# Substitutions in a nanobody designed against an HTH merR-type protein

The target was an HTH merR-type domain-containing protein from Mycobacteriales.

Target sequence: MTIDVLPRSRRGVYGIAVTSELTGIGPQTLRLYERRGLLTPARTSGGTRRYSDDDLSRLARIAQLMDDGVNVAGIQRILALESENAELASRLEVRGDTPAQ

Starting nanobody, numbered sequentially along the chain: QVQLQESGGGLVQAGGSLRLSCAASGSIYRINIMGWYRQAPGKQRELLASIISPRNINYADSVKDRFTISRDNAKNTVYLQINSLKPEDTAVYYCNSIIKDRGGRSGDYWGQGTQVTVSS

Nothing was measured experimentally; all structures and binding effects are computed predictions.

## 1. S53T+D108N

In the S53T+D108N mutant, predicted target recognition improved over the starting design. In CDR2, S53 had only grazed target D67, whereas T53 packed against Q64 and D67. In CDR3, N108 kept the hydrogen bonds to target Y14 and D53 while removing a negative charge near that aspartate. Either change may have helped, although binder N56 lost its hydrogen bond to the target T23 backbone. Both were carried forward.

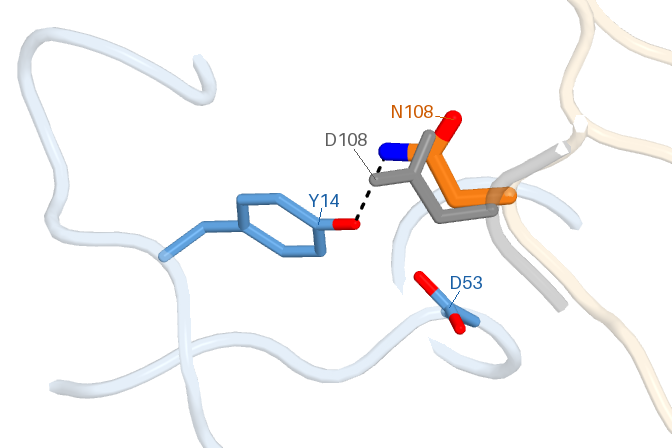
D108N beside target Y14 and D53, with the old side chain gray, the new one orange and target residues blue. Dashes in these pictures mark polar contacts in a single prediction; the text counts only contacts that most of the models share.

## 2. R105K+N108Y

R105K+N108Y was a predicted regression from the best design so far. In CDR3, K105 gave up the arginine's packing on target P7. Y108 lay against target Y14 and L22 but lost the hydrogen bond to Y14, suggesting that bulk was a poor replacement for a polar contact.

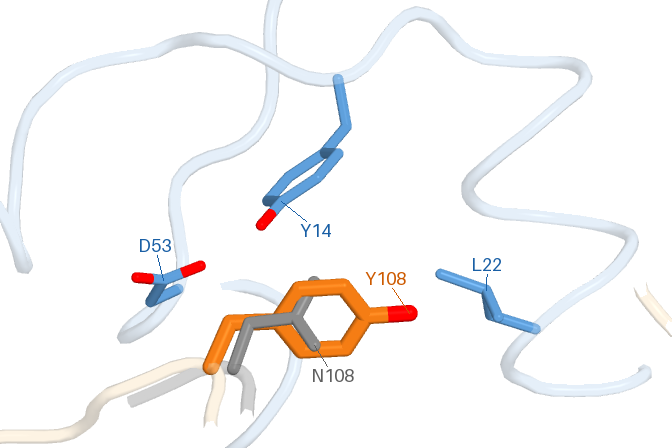
N108Y with target Y14, L22 and D53.

## 3. I98L+N108D

For I98L+N108D, the binding prediction was unfavorable. In CDR3, L98 extended the isoleucine's packing on target L56 to D53 and S57. D108, however, lost both hydrogen bonds, and binder S106 stopped packing on target D54. Repulsion between the restored carboxylate and target D53 may have outweighed the added packing.

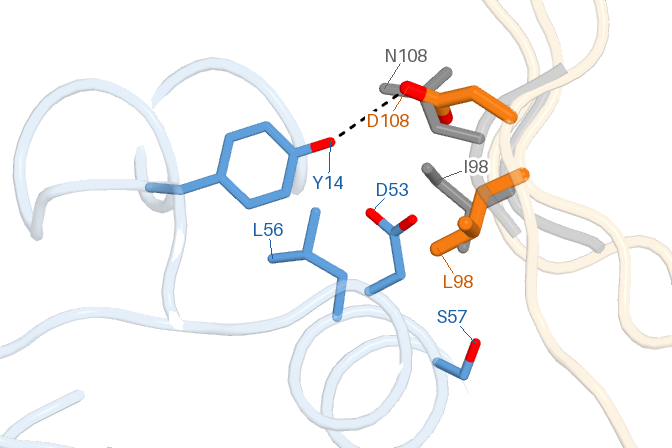
I98L+N108D with target Y14, D53, L56 and S57.

## 4. N32K+S50E

With N32K+S50E in place, the binder was predicted to fall far short of the best design so far. N32 in CDR1 had hydrogen-bonded to target S57, and S50 in CDR2 to the target L22 backbone. The mutant could not be placed reliably on the target. Longer, charged side chains may not fit these sites, and E50 would lie near acidic target E21.

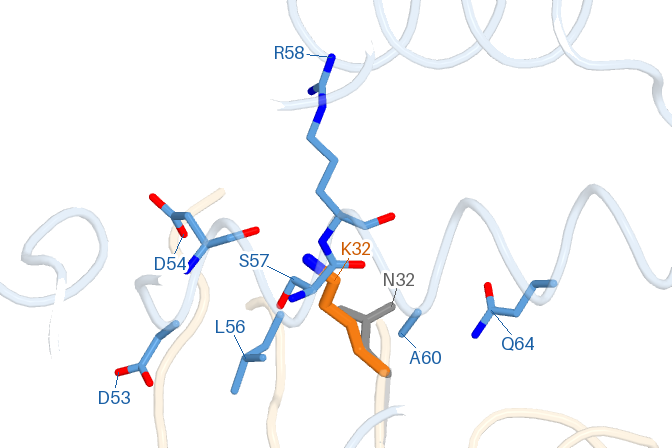
N32K, laid onto the earlier design's pose, near target L56, S57 and A60.

## 5. I31L+I52F

I31L+I52F was predicted to be strongly unfavorable for binding. CDR1 position 31 lost only a marginal contact with target Q64. In CDR2, F52 kept the isoleucine's packing on target T23, A60 and A63 and also reached I25 and L59. However, binder S50 and N58 lost their hydrogen bonds to the target backbone, so the ring may have displaced its neighbors.

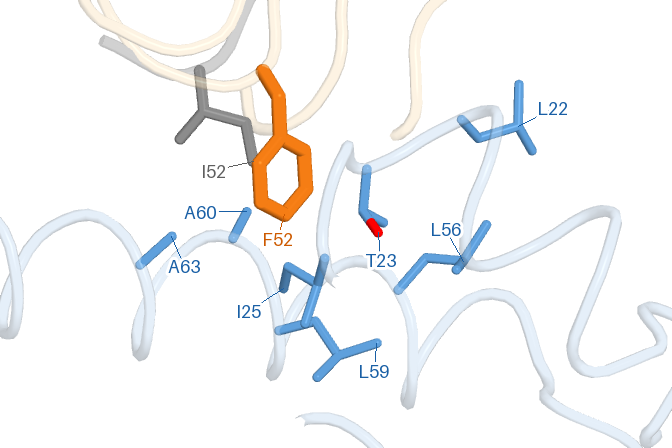
I52F among target T23, I25, L59, A60 and A63.

## 6. N32L+S106I

N32L+S106I reduced modelled target engagement. L32 still packed on target S57 and A60 but could not hydrogen-bond to S57. In CDR3, I106 lost all of the serine's hydrogen bonds to target D54 and S57. Hydrophobic side chains seemed ill suited to this polar patch.

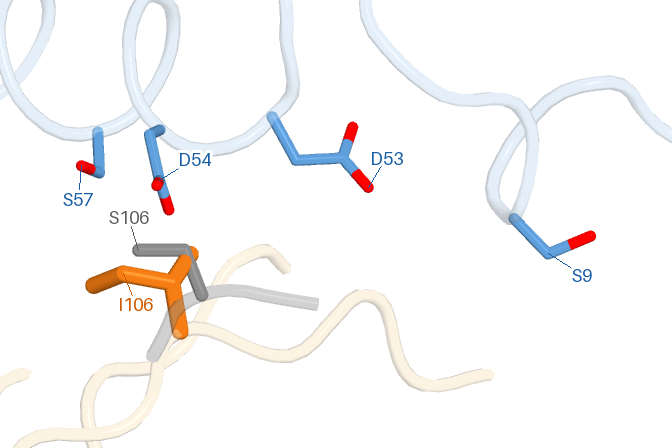
S106I with target S9, D53, D54 and S57.

## 7. N56R+G107P

In the N56R+G107P mutant, predicted recognition was poorer than in the best design so far. R56 turned a marginal CDR2 position into a salt bridge with target D67. P107 made little contact itself, but neighboring S106 lost a hydrogen bond to target D54, and binder R105 approached the like-charged target R10. Proline may have distorted CDR3.

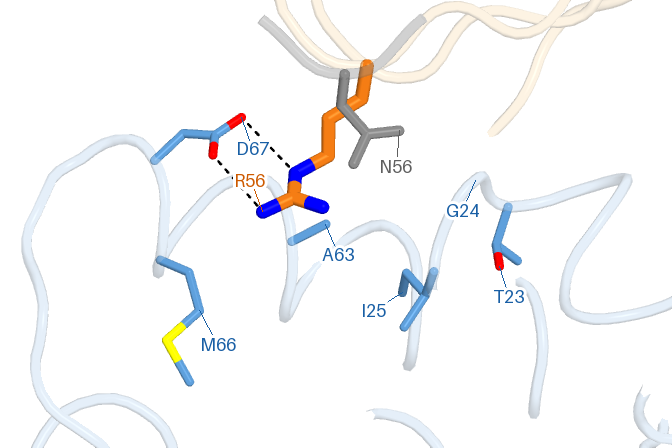
N56R near target T23, A63 and D67.

## 8. I52V+R105Y

I52V+R105Y produced essentially no change in predicted binding and was not retained. The shorter V52 kept target T23 and A60 but lost A63, while binder I33 gained packing on target L22. Y105 packed on target P7, as arginine had, and also on S9. These small shifts may have balanced out.

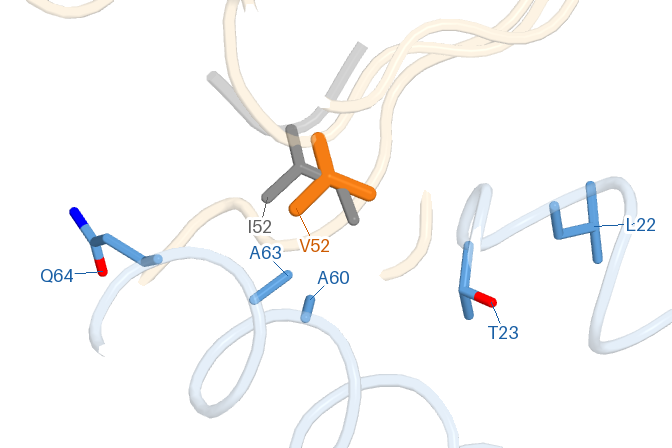
I52V with target L22, T23, A60, A63 and Q64.

## 9. K100E+G103V

For K100E+G103V, the binding prediction was favorable. Neither CDR3 position had previously held a stable target contact. E100 only brushed target S57, but V103 packed against A89, S90 and E93 on a target helix. This new patch plausibly outweighed S106's reduced contact with target D54, although the charge reversal may also have contributed. Both substitutions were carried forward.

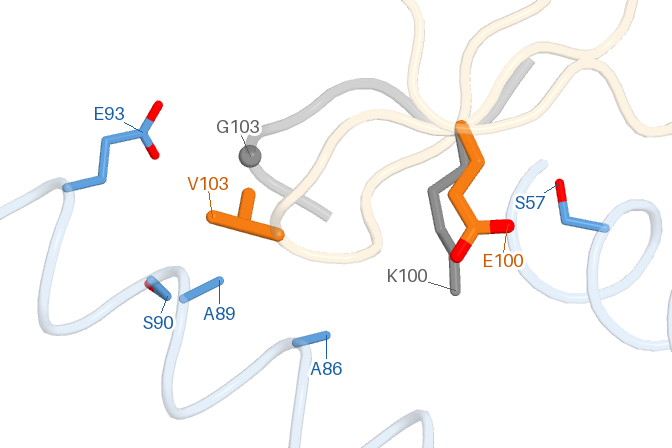
K100E+G103V with target S57, A86, A89, S90 and E93.

## 10. R102Y+S106G

With R102Y+S106G in place, the binder was predicted to underperform the best design so far by a wide margin. CDR3 position 102 remained peripheral, near target A89. G106 kept the backbone hydrogen bond to target D54 but lost the bond to S57 and the packing on D53. Binder I33, L47 and S50 also lost contacts, so removing the serine side chain may have loosened the wider interface.

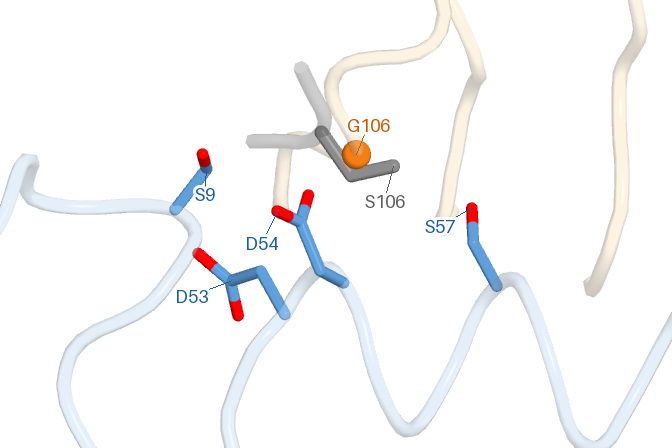
S106G with target S9, D53, D54 and S57.

## 11. G104I+G107Y

G104I+G107Y was predicted to be unfavorable for binding. Both CDR3 glycines had made little contact, whereas I104 packed on target A86 and Y107 on target R8 and S9. These gains do not explain the decline; bulky residues may have strained the loop.

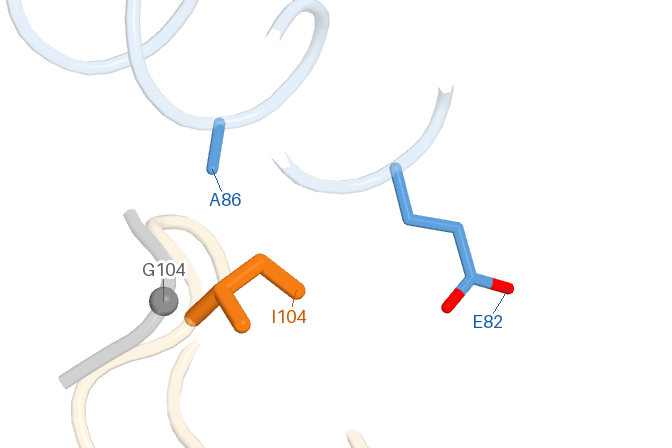
G104I near target E82 and A86.

## 12. I52V+R105K

With I52V+R105K, modelled engagement was comparable to the best design so far, which stayed unchanged. V52 again lost target A63 as binder I33 gained target L22. Position 105 only skimmed the target with either side chain. This tolerance of lysine points to N108Y as the likelier cause of mutant 2's decline, although the backgrounds differed.

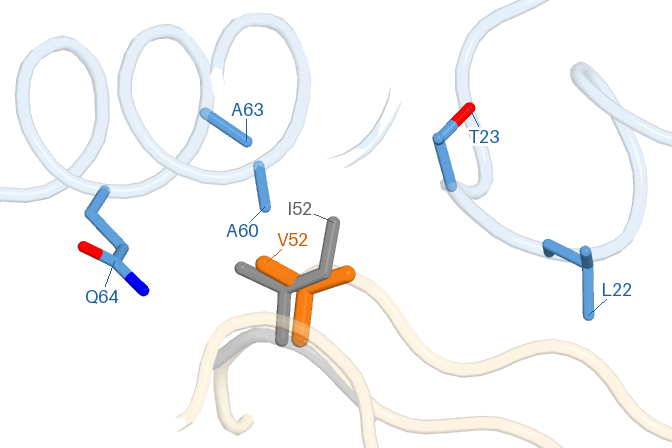
I52V beside target L22, T23, A60, A63 and Q64.

## 13. N58R+E100Q

In the N58R+E100Q mutant, predicted recognition was poorer. In CDR2, N58 had packed on target E21 and hydrogen-bonded to its backbone. R58 instead reached the target S20 backbone and G24, and binder S50 also lost its bond to E21. Q100 remained marginal. Losing the E21 contacts probably cost more than S106 recovered at target D54.

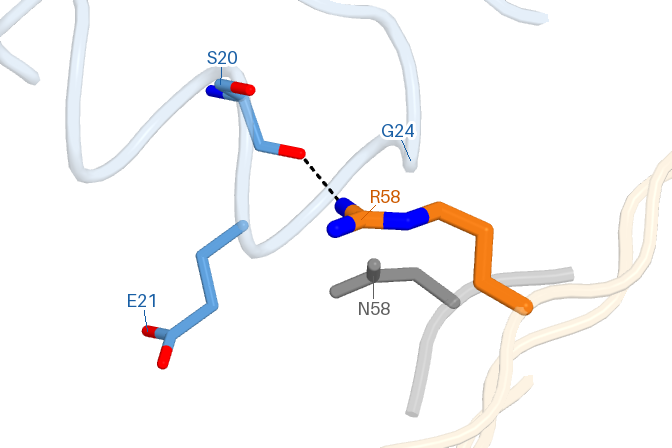
N58R with target S20, E21 and G24.

## 14. S50A+S106R

S50A+S106R was a large predicted regression. Lacking a hydroxyl, A50 lost the hydrogen bonds to the backbone of target E21 and L22. R106 still bonded to target S57 but lost its contacts with D53 and D54, despite its complementary charge. Both sites appeared to suit a small polar residue, though their effects were not separated.

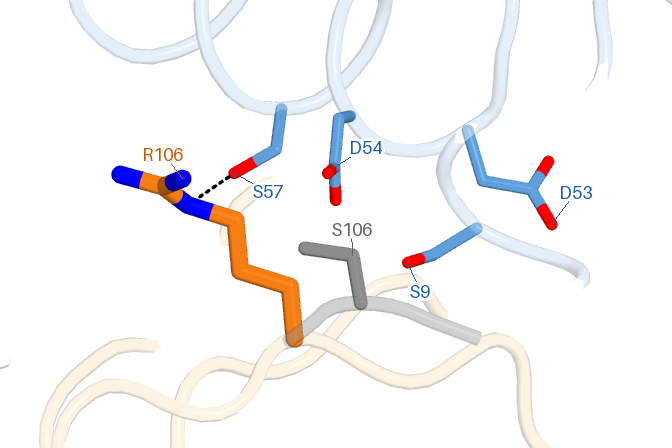
S106R with target S9, D53, D54 and S57.

## 15. T53I+R102K

For T53I+R102K, the binding prediction was neutral, and neither substitution was kept. I53 preserved the packing on target Q64 and D67 without the threonine's hydrogen bond to D67, suggesting that this bond was dispensable. K102 made no stable contact. Binder R30 lost its salt bridge to target E82, with no evident net penalty.

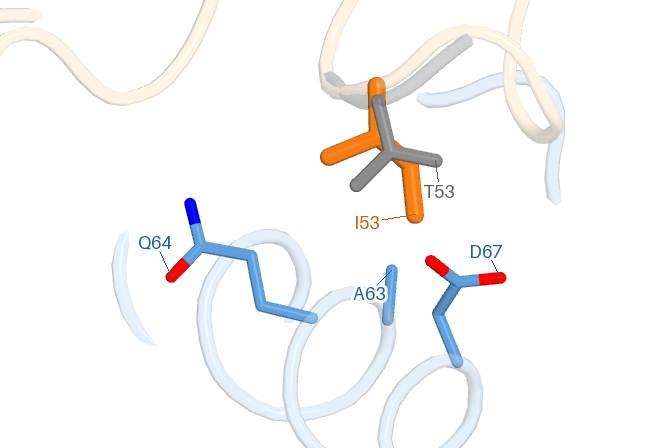
T53I with target A63, Q64 and D67.

## 16. I98L+G107A

With I98L+G107A in place, the binder was predicted to outbind the best design so far. L98 again packed on target D53, L56 and S57, and binder N108 gained a hydrogen bond to D53, although I33 and L47 lost some packing. A107, like glycine, scarcely contacted the target but may have steadied the loop. Both were carried forward. The contrast with mutant 3 suggests that N108D, rather than I98L, caused that earlier decline.

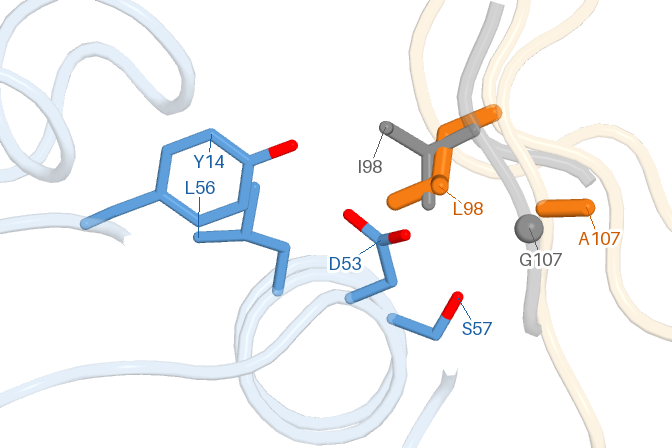
I98L+G107A with target Y14, D53, L56 and S57.

## Final design and target preferences

The best design overall carried S53T+I98L+K100E+G103V+G107A+D108N. It had a confidently modelled interface and was predicted to bind far better than the starting nanobody.

Final sequence: QVQLQESGGGLVQAGGSLRLSCAASGSIYRINIMGWYRQAPGKQRELLASIITPRNINYADSVKDRFTISRDNAKNTVYLQINSLKPEDTAVYYCNSLIEDRVGRSANYWGQGTQVTVSS

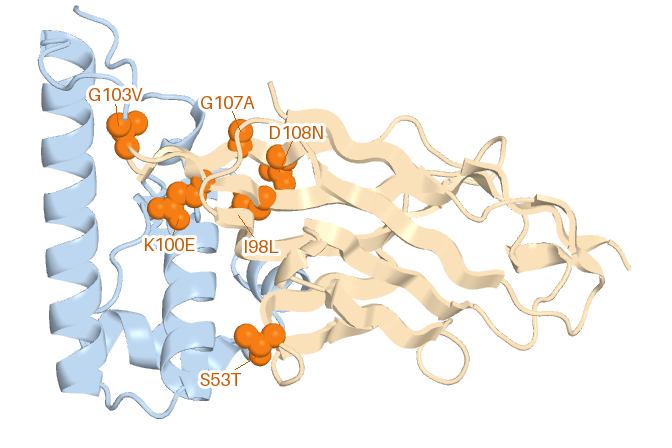
The final complex, with the target pale blue, the binder pale orange and side chains differing from the start as orange spheres.

Because substitutions came in pairs, individual preferences remain inferences. The predictions favored compact polar residues at the binder's hydrogen-bonding positions: S50 and N58 against the backbone of target E21 and L22, N32 against S57, S106 against D54 and S57, and neutral N108 against Y14 and D53.

For packing, they favored medium-sized side chains: isoleucine or valine at 52 against target T23 and A60, threonine or isoleucine at 53 against Q64, leucine at 98 against L56, and valine at 103 against A89 and S90. Binder R30 and R55 formed salt bridges with target E82 and D67 in the final model, while position 105 tolerated several residues.

The predictions argued against replacing serine at 50 or 106, an aromatic ring at 52, arginine at 58, aspartate or tyrosine at 108, and proline or bulky residues at the glycine sites 104 and 107. Added contacts generally did not compensate when existing hydrogen bonds were lost at several sites.